Interviewer: The target is a histidine phosphatase family protein: MEKIYLVRHCEANGQDPDAQMTTRGSEQAQSLARFFSRIEVDTIVSSPWRRAIDSITPTAEVRGMKVLTDGRLAERRLSRKPVQNWLEKLNQSFHDPDFSLPGGESGREARERGLAVIRDLQQKQERSTIVVTHGNLLVLLLQSFDSGYGFEDWAQLSNPDVFEIDLKKLTVRRVWHAPGY

The starting minibinder is: SEDENEMRQAMVELGKEMVRELMKYKRKGETLKEARERLKDENPEVYKLLEDMAKEIKEMHKAYPLKNVDN

Folding the sequences together gives this model.
């Protein structure tokens, strides 16, 4: 494995596992298919949540590829119960990898399950893989390659967003550009 | 319900907008907290805007409690 393309899903109308893409989200998914049309891609692995699968489905269809799913790519669970001051708590969680709320994941826990997917992919013969996930987990994974990523980057992510991981250099760069309309 | 999901999503997006607005004024080497405190004196109009956004998020959370910050 040489390249991983980390993708944040397209715009969706909610946060539940079954939340659907918006009309704009569907347009973004078509733009994402055009973006990948010039990129070598051997496999697609996605979070099992509807908005993640649907974001990459046009890309998969155009390329005659299946969308594989892996539950370890599901969004980070911040808490089991409602979180007062959730924005401040989320910020704290990016600065302290062991910070956790009752029934939630620490940043370290979420990152390690996402990294397990990347490690499994590294051992495969395929050269490039699309990995579709969610904003919080995506930034936690980026932190593993560049510790400069954090809360501010989470707030600045677009729908969709795409980061290229070079597994030989162990570097990451943002490769998505909002389409000119 | 779909309406509740949309309200929770709007609340999260407003939180991101507040962070992005504050980032426009953040100086090299400052934290977001330090920048916000500095704006209290240096740009009271922006400070008021950020306070109003924070208040709105708190009111939305009372009506539509959030346990995950997904997107």
């Amino acid at each position: 494995m040489e390249k991983i393309y980390l993708v944040r899903h397209c715009e969706a109308n909610g946060q539940d596992p079954d939340a659907q893409m918006t009309t704009r989200g569907s347009e973004q998914a078509q733009s994402l298919a055009r973006f990948f049309s010039r990129i070598e891609v051997d496999t697609i692995v996605s979070s099992p949540w509807r908005r993640a699968i649907d974001s990459i489905t046009p890309t998969a269809e155009v390329r005659g590829m299946k969308v594989l799913t892996d539950g370890r790519l599901a969004e980070r669970r911040l808490s089991r119960k409602p979180v007062q001051n959730w924005l401040e708590k989320l910020n704290q969680s990016f600065h302290d990898p062991d910070f956790s709320l009752p029934g939630g994941e620490s940043g370290r826990e979420a990152r390690e399950r996402g990294l397990a997917v990347i490690r499994d992919l590294q051992q495969k013969q395929e050269r490039s893989t699309i990995v579709v996930t969610h904003g919080n987990l995506l930034v936690l994974l980026l932190q593993s390659f560049d510790s400069g990523y954090g809360f501010e980057d989470w707030a600045q992510l677009s729908n969709p967003d795409v980061f290229e991981i070079d597994l030989k250099k162990l570097t990451v760069r943002r490769v998505w550009h909002a389409p000119g309309y | 319900s779909e309406d509740e999901n949309e309200m929770r999503q709007a609340m999260v997006e407003l939180g991101k907008e507040m962070v992005r607005e504050l980032m426009k004024y953040k100086r090299k080497g400052e934290t977001l907290k330090e920048a916000r405190e500095r704006l209290k004196d240096e740009n009271p109009e922006v400070y008021k805007l950020l306070e109003d956004m924070a208040k709105e998020i708190k009111e939305m959370h009372k009506a539509y409690p959030l346990k995950n910050v997904d997107n």

Designer: Every structure and binding outcome here is computed, not measured.

Interviewer: Take p.Lys26Phe, p.Lys67Gly and p.Asp70Glu. Binder Lys26 salt-bridges target Glu152, Lys67 lies along target Ser79 to Pro82, and Asp70 pairs with target Arg51. Does this variant gain or lose predicted affinity?

Designer: It loses a great deal. Glu70 keeps its salt bridge, but Phe26 finds no steady partner and Gly67 drops the backbone bond to target Ser79. Either loss could be responsible.

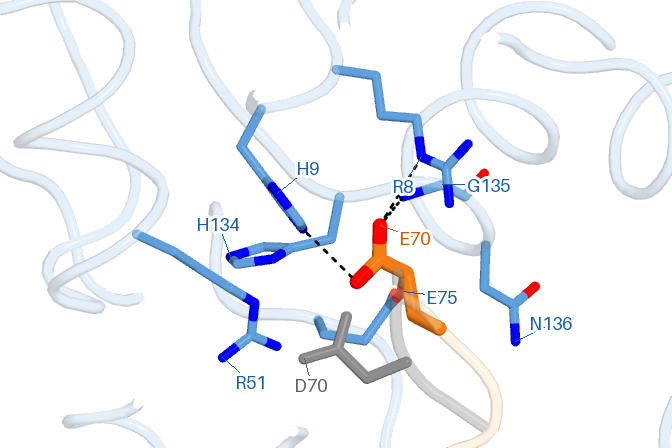
The p.Asp70Glu swap near target Arg51 and Glu75, with old side chains gray, new ones orange and target residues blue. Only one of the repeated predictions is pictured each time, with dashes for its possible hydrogen bonds; some don't hold up in repeat predictions, and the text doesn't count them.

Interviewer: Binder Val19 touches target Leu87, Phe151 and Ala155; binder Leu66 rests on target Trp86 and bonds backbone-to-backbone with Val83. Do p.Val19Ile and p.Leu66Phe favour complex formation in the model?

Designer: They disfavour it. Ile19 keeps the same partners, while Phe66 loses the Val83 bond and neighbouring backbone bonds go too. The ring may displace the binder's tail.

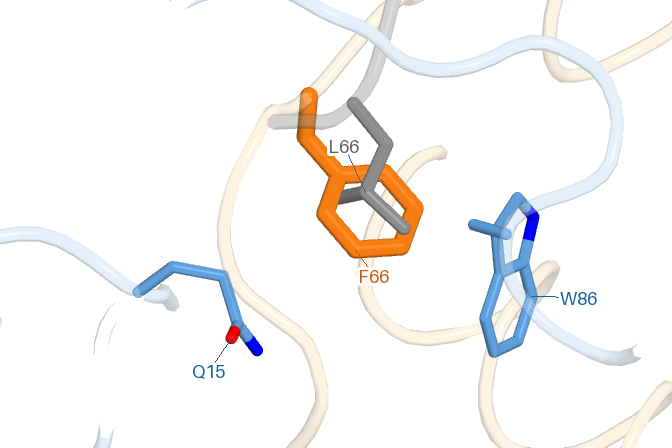
The p.Leu66Phe swap beside target Gln15 and Trp86.

Interviewer: Consider p.Val12Ile, p.Lys67Tyr and p.Val69Leu. Both binder valines touch target Trp86 and Trp154, and Lys67 follows the target's Ser79 loop. Is predicted binding raised, lowered or preserved?

Designer: Roughly preserved, so the starting design remains the incumbent. Tyr67 reproduces lysine's contacts, suggesting the charge is dispensable. Ile12 and Leu69 keep target Trp86 but trade Trp154 for other neighbours.

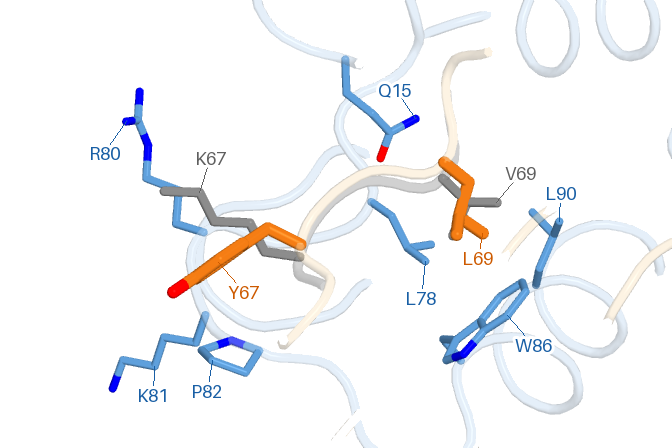
The p.Lys67Tyr and p.Val69Leu swaps near target Pro82, Trp86 and Leu90.

Interviewer: What happens to modelled affinity with p.Leu32Val and p.Leu66Phe? Leu32, in the binder's second helix, meets target Phe151 and Glu152; Leu66 holds target Val83 and Trp86.

Designer: It falls sharply. Val32 retains its partners, but binder Met23 and Lys26 lose packing nearby, and Phe66 again lacks the Val83 bond. Both regions may contribute.

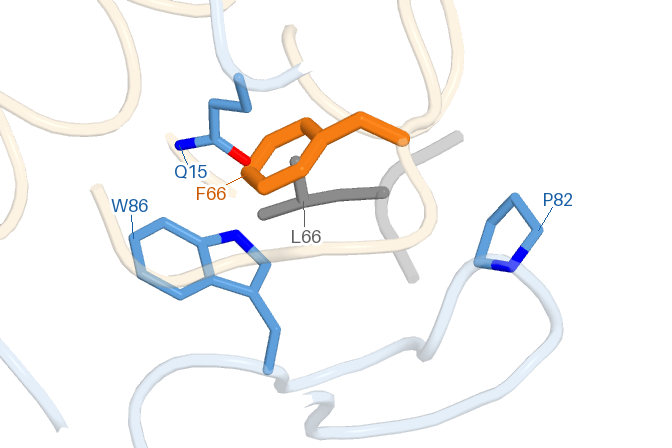
The p.Leu66Phe swap with target Gln15, Pro82 and Trp86.

Interviewer: Binder Asn68 bonds to target Leu78's backbone, and Asp70 sits by target Arg51 and Glu75. Is complex formation predicted to benefit from p.Asn68His and p.Asp70Leu?

Designer: It is essentially unaffected, and neither swap is kept. His68 bonds to target Arg77 and Ser79, while Leu70 reaches target Trp49. That packing, plus relief from Glu75's like charge, may offset the lost salt bridge.

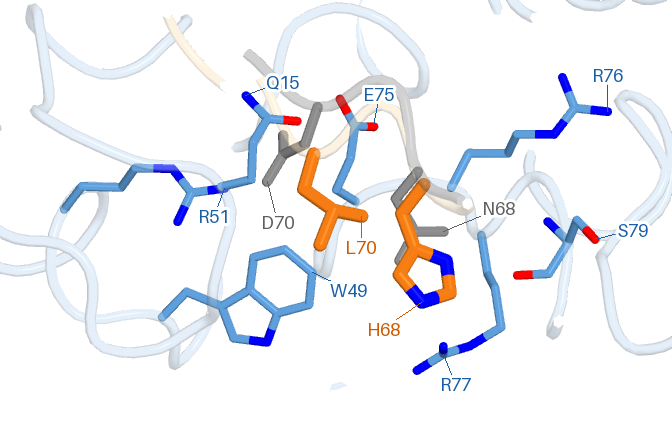
The p.Asn68His and p.Asp70Leu swaps near target Trp49, Arg51 and Arg77.

Interviewer: Consider p.Leu66Lys, p.Asn68Ser and p.Asn71His. The original binder residues bond to target Val83, Leu78 and Gly135, respectively. Do the swaps raise or lower computed binding?

Designer: They lower it greatly, and the pose shifts. Lys66 only grazes target Pro82, while Ser68 and His71 make no lasting contact. The tail seems to lose its anchoring.

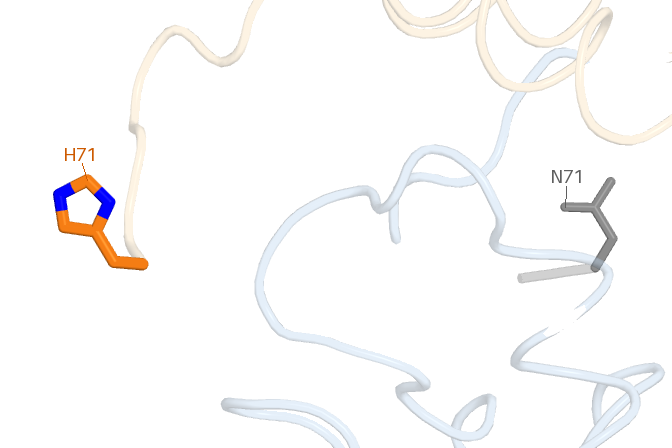
The p.Asn71His swap, with the incumbent superimposed on the variant's pose.

Interviewer: Binder Gln9 only brushes the target around Gly14, and Asp70 lies between opposite target charges, Arg51 and Glu75. Do p.Gln9Ser and p.Asp70Asn gain or lose predicted affinity?

Designer: They gain it, making this variant the incumbent. Ser9 bonds to target Gly14's backbone. Asn70 gives up the salt bridge but bonds to target Gln15's backbone and contacts Trp49. A neutral amide plausibly suits that mixed-charge pocket, though the swaps share the credit.

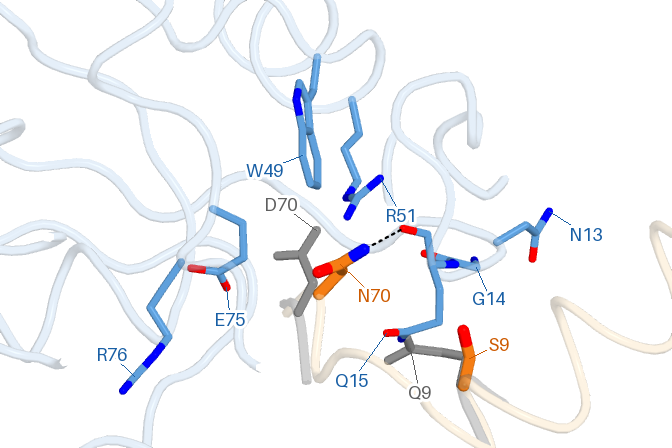
The p.Gln9Ser and p.Asp70Asn swaps near target Gly14, Gln15 and Trp49.

Interviewer: Binder Val12 touches target Trp86, and Pro65 leans against target Pro82. Does the model favour complex formation with p.Val12Ile and p.Pro65Trp?

Designer: It strongly disfavours it and yields no reliable pose. Ile12 is tolerated in an earlier variant, so I suspect replacing the rigid proline with a bulky ring, but contacts can't confirm that.

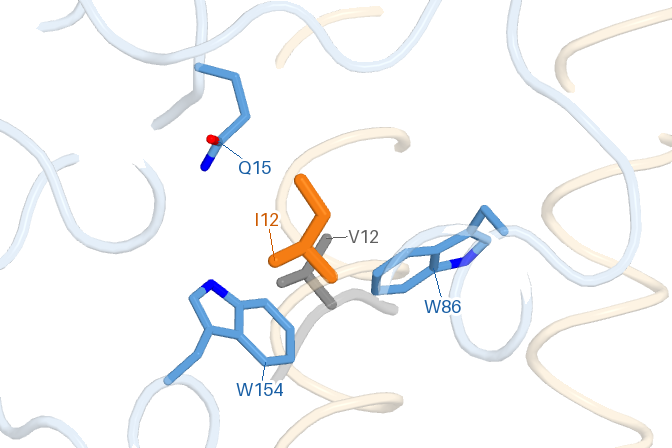
The p.Val12Ile swap near target Gln15, Trp86 and Trp154.

Interviewer: Consider p.Asn5Ser, p.Lys16Arg and p.Asn71Ser. Binder Asn5 contacts target Gly14 to Asp16, Lys16 lies against target Trp154 and Ala155, and Asn71 bonds to target Arg8, Gly135 and Trp154, among others. Where does predicted binding go?

Designer: Up, and all three swaps enter the incumbent. Arg16 adds bonds to the backbone of target Trp154, Ala155 and Leu157. Ser71's side chain reaches target Glu75 and Asn136, while Ser5 keeps a bond to target Gln15. Arginine's branched hydrogen-bond donors may suit those backbone carbonyls, but no swap is isolated.

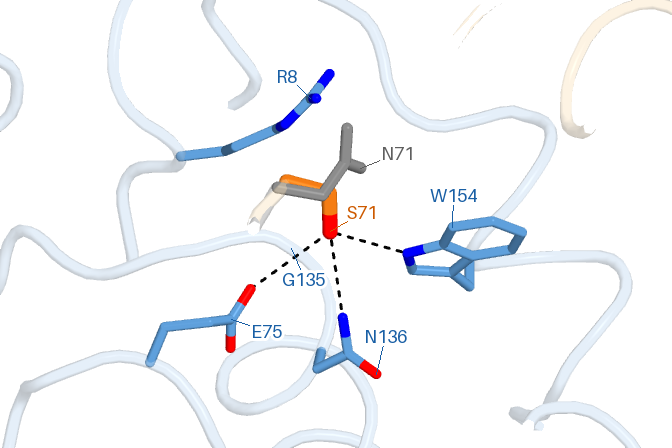
The p.Asn71Ser swap among target Glu75, Asn136 and Trp154.

Interviewer: Binder Gly15 just skims target Trp86 and Leu87, while Leu66 holds target Val83 and Trp86. How does modelled affinity respond to p.Gly15His and p.Leu66Phe?

Designer: It drops steeply, with no trustworthy pose to inspect. Histidine may crowd the helix face, and Phe66 already appears in weaker variants.

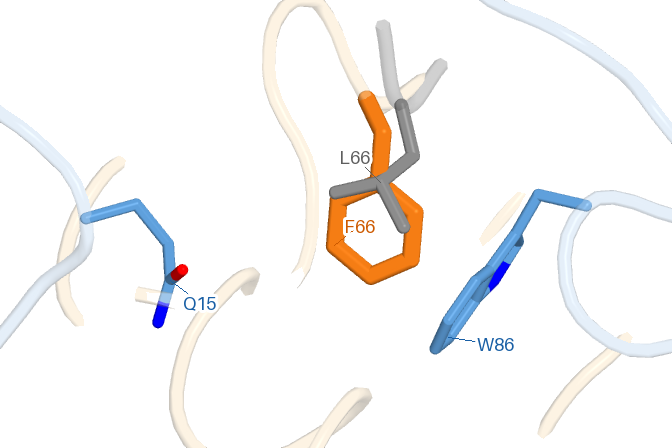
The p.Leu66Phe swap near target Gln15 and Trp86.

Interviewer: Binder Asn68 bonds to the target's Leu78 and Ser79 backbone, and Asn70 to its Gln15. Do p.Asn68Trp and p.Asn70Asp favour the predicted complex?

Designer: They disfavour it. Trp68 packs broadly, including against target Trp49, but loses those backbone bonds. Asp70 pairs with target Arg8 yet sits close to Glu75. The new contacts apparently don't repay the lost bonds and repulsion.

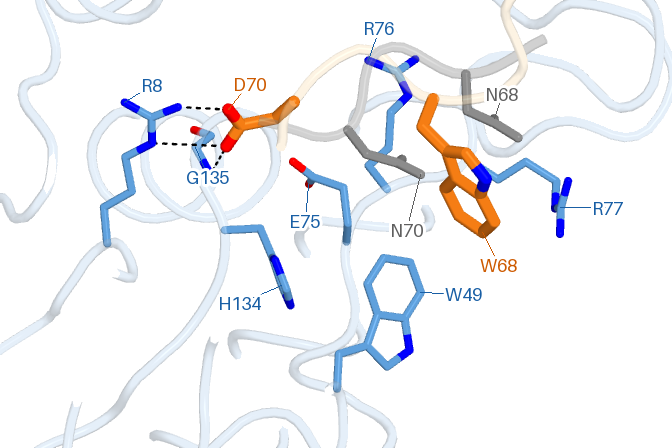
The p.Asn68Trp and p.Asn70Asp swaps near target Arg8, Trp49 and Glu75.

Interviewer: Consider p.Val12Leu and p.Lys67Gln. Binder Val12 now only grazes target Trp86 and Trp154; Lys67 bonds to target Ser79's backbone. Is computed binding preserved?

Designer: It is lowered. Leu12 packs against both tryptophans, and Gln67 still follows the target loop but loses the Ser79 bond, which may outweigh the added packing.

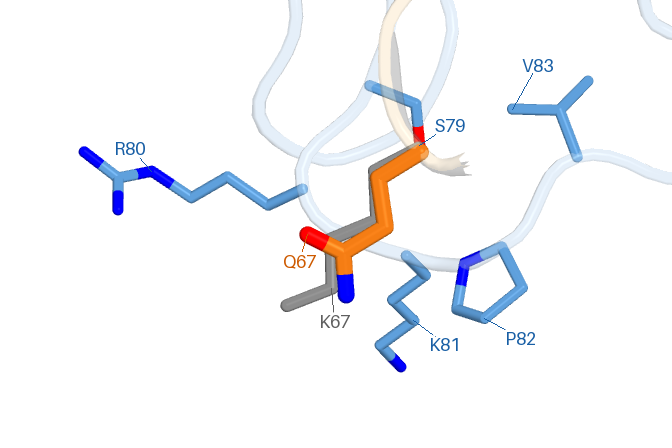
The p.Lys67Gln swap along target Ser79 to Val83.

Interviewer: Binder Arg8 touches target Gln15, and Leu66 holds target Val83 and Trp86. Do p.Arg8Gly and p.Leu66Ile gain or lose predicted affinity?

Designer: Neither, so the incumbent stays. Gly8 hardly reaches Gln15, suggesting that contact matters little. Ile66, an aliphatic residue of leucine's size, retains both the backbone bond and the packing.

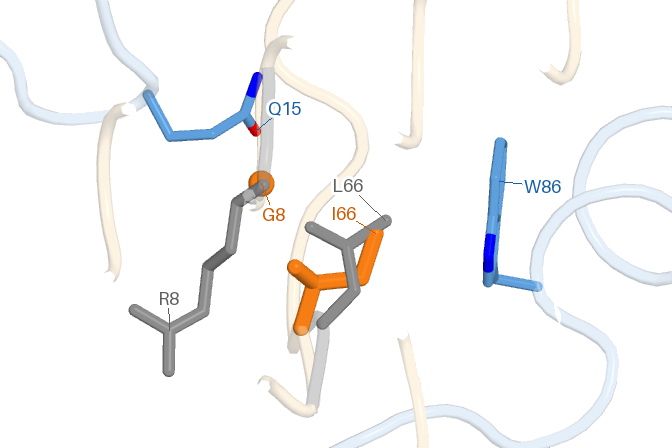
The p.Arg8Gly and p.Leu66Ile swaps near target Gln15 and Trp86.

Interviewer: Binder Met11 and Leu66 both touch target Trp86, and Arg20 meets target Ala155 and Gln156. Is modelled complex formation favoured by p.Met11Glu, p.Arg20Gln and p.Leu66Tyr?

Designer: It is heavily disfavoured. Glu11 bonds to Trp86 and Gln20 still bonds to Ala155, but Tyr66, binder Ile57 and binder His61 all lose Trp86. Unravelling that cluster probably costs most.

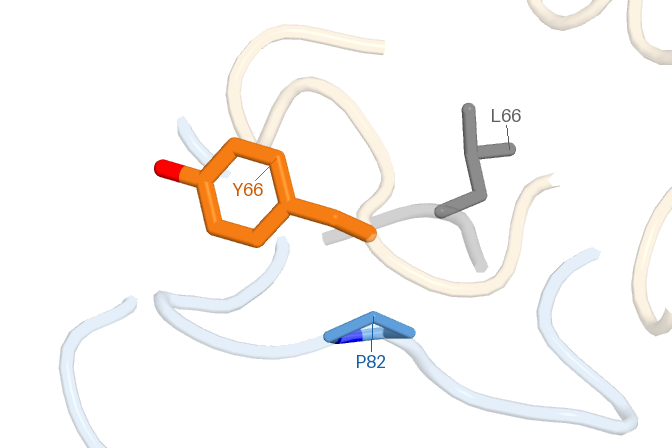
The p.Leu66Tyr swap near target Pro82, with the incumbent superimposed on the variant's pose.

Interviewer: Consider p.Val12Tyr and p.Asn68Tyr. Binder Val12 lightly touches the target's Trp86 and Trp154, and Asn68 bonds to its Leu78 and Ser79. Do they raise or lower predicted binding?

Designer: They lower it substantially. Tyr12 engages both tryptophans, but contacts at the start of the binder's first helix rearrange. Tyr68 leaves its loop partners for target Gln15 and Trp49. The rings may be too large for the original fit.

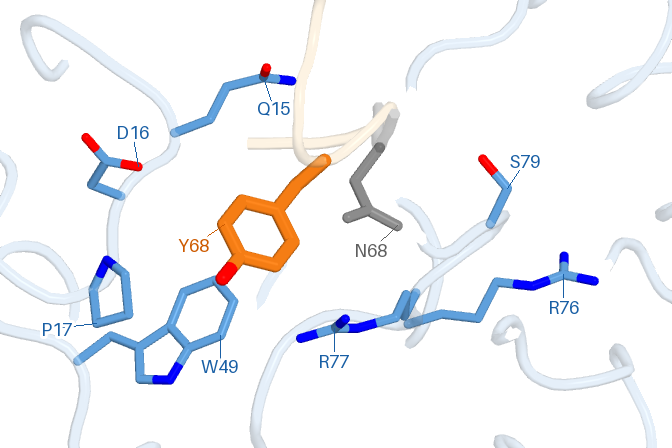
The p.Asn68Tyr swap near target Gln15, Trp49 and Ser79.

Interviewer: Binder Met23 touches target Glu152 and Gln156, Leu66 holds target Val83 and Trp86, and Val69 nestles among target Trp86, Leu90 and Trp154. Do p.Met23Phe, p.Leu66Thr and p.Val69Arg gain or lose computed affinity?

Designer: They lose a lot. Phe23 keeps only Glu152, Thr66 slips off its partners, and Arg69 ends up beside positively charged target Arg77. Polar residues probably suit this hydrophobic patch poorly.

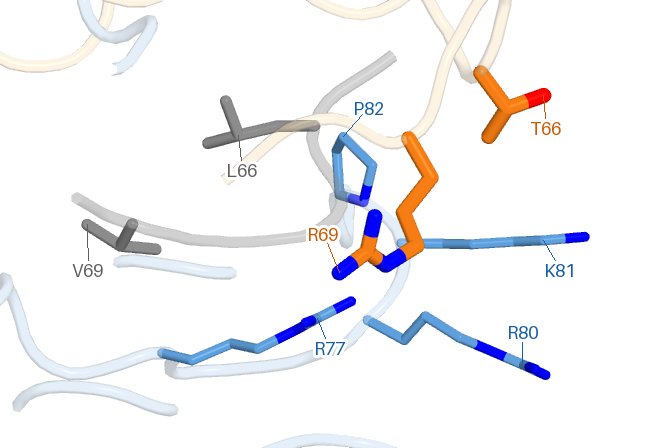
The p.Leu66Thr and p.Val69Arg swaps near target Arg77 and Pro82, with the incumbent superimposed on the variant's pose.

Interviewer: Which design is best overall?

Designer: The one carrying p.Asn5Ser, p.Gln9Ser, p.Lys16Arg, p.Asp70Asn and p.Asn71Ser, predicted to bind far better than the start: SEDESEMRSAMVELGREMVRELMKYKRKGETLKEARERLKDENPEVYKLLEDMAKEIKEMHKAYPLKNVNS

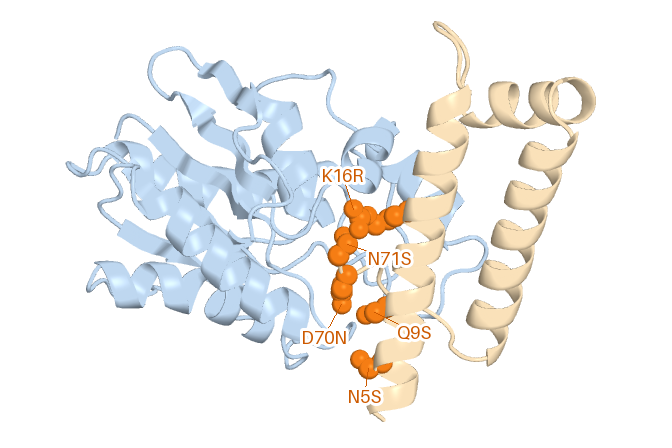
The final complex, with the target pale blue, the binder pale orange and changed side chains as orange spheres.

Interviewer: What does this target want from a binder?

Designer: The predictions favour a tail whose backbone pairs with target Ser79, Val83 and Gly135. In the binder, that goes with proline at 65, leucine or isoleucine at 66, lysine or tyrosine at 67, and valine or leucine at 69. Modest polar residues fit at 68, 70 and 71, with Asn70 preferred to an acid.

The helices supply the rest. Binder Met11, Ile57 and His61 surround target Trp86, Val19 and Leu32 cover target Phe151, and Lys26 pairs with target Glu152. The best design also uses small serines at 5 and 9 and arginines at 16 and 20 to bond with the target's backbone.

Since swaps always come in groups, these preferences are inferences. The predictions argue against rings at binder 65, aromatic or polar residues at 66, charge at 69, large aromatics at 68, and extra packing bought at the cost of backbone hydrogen bonds.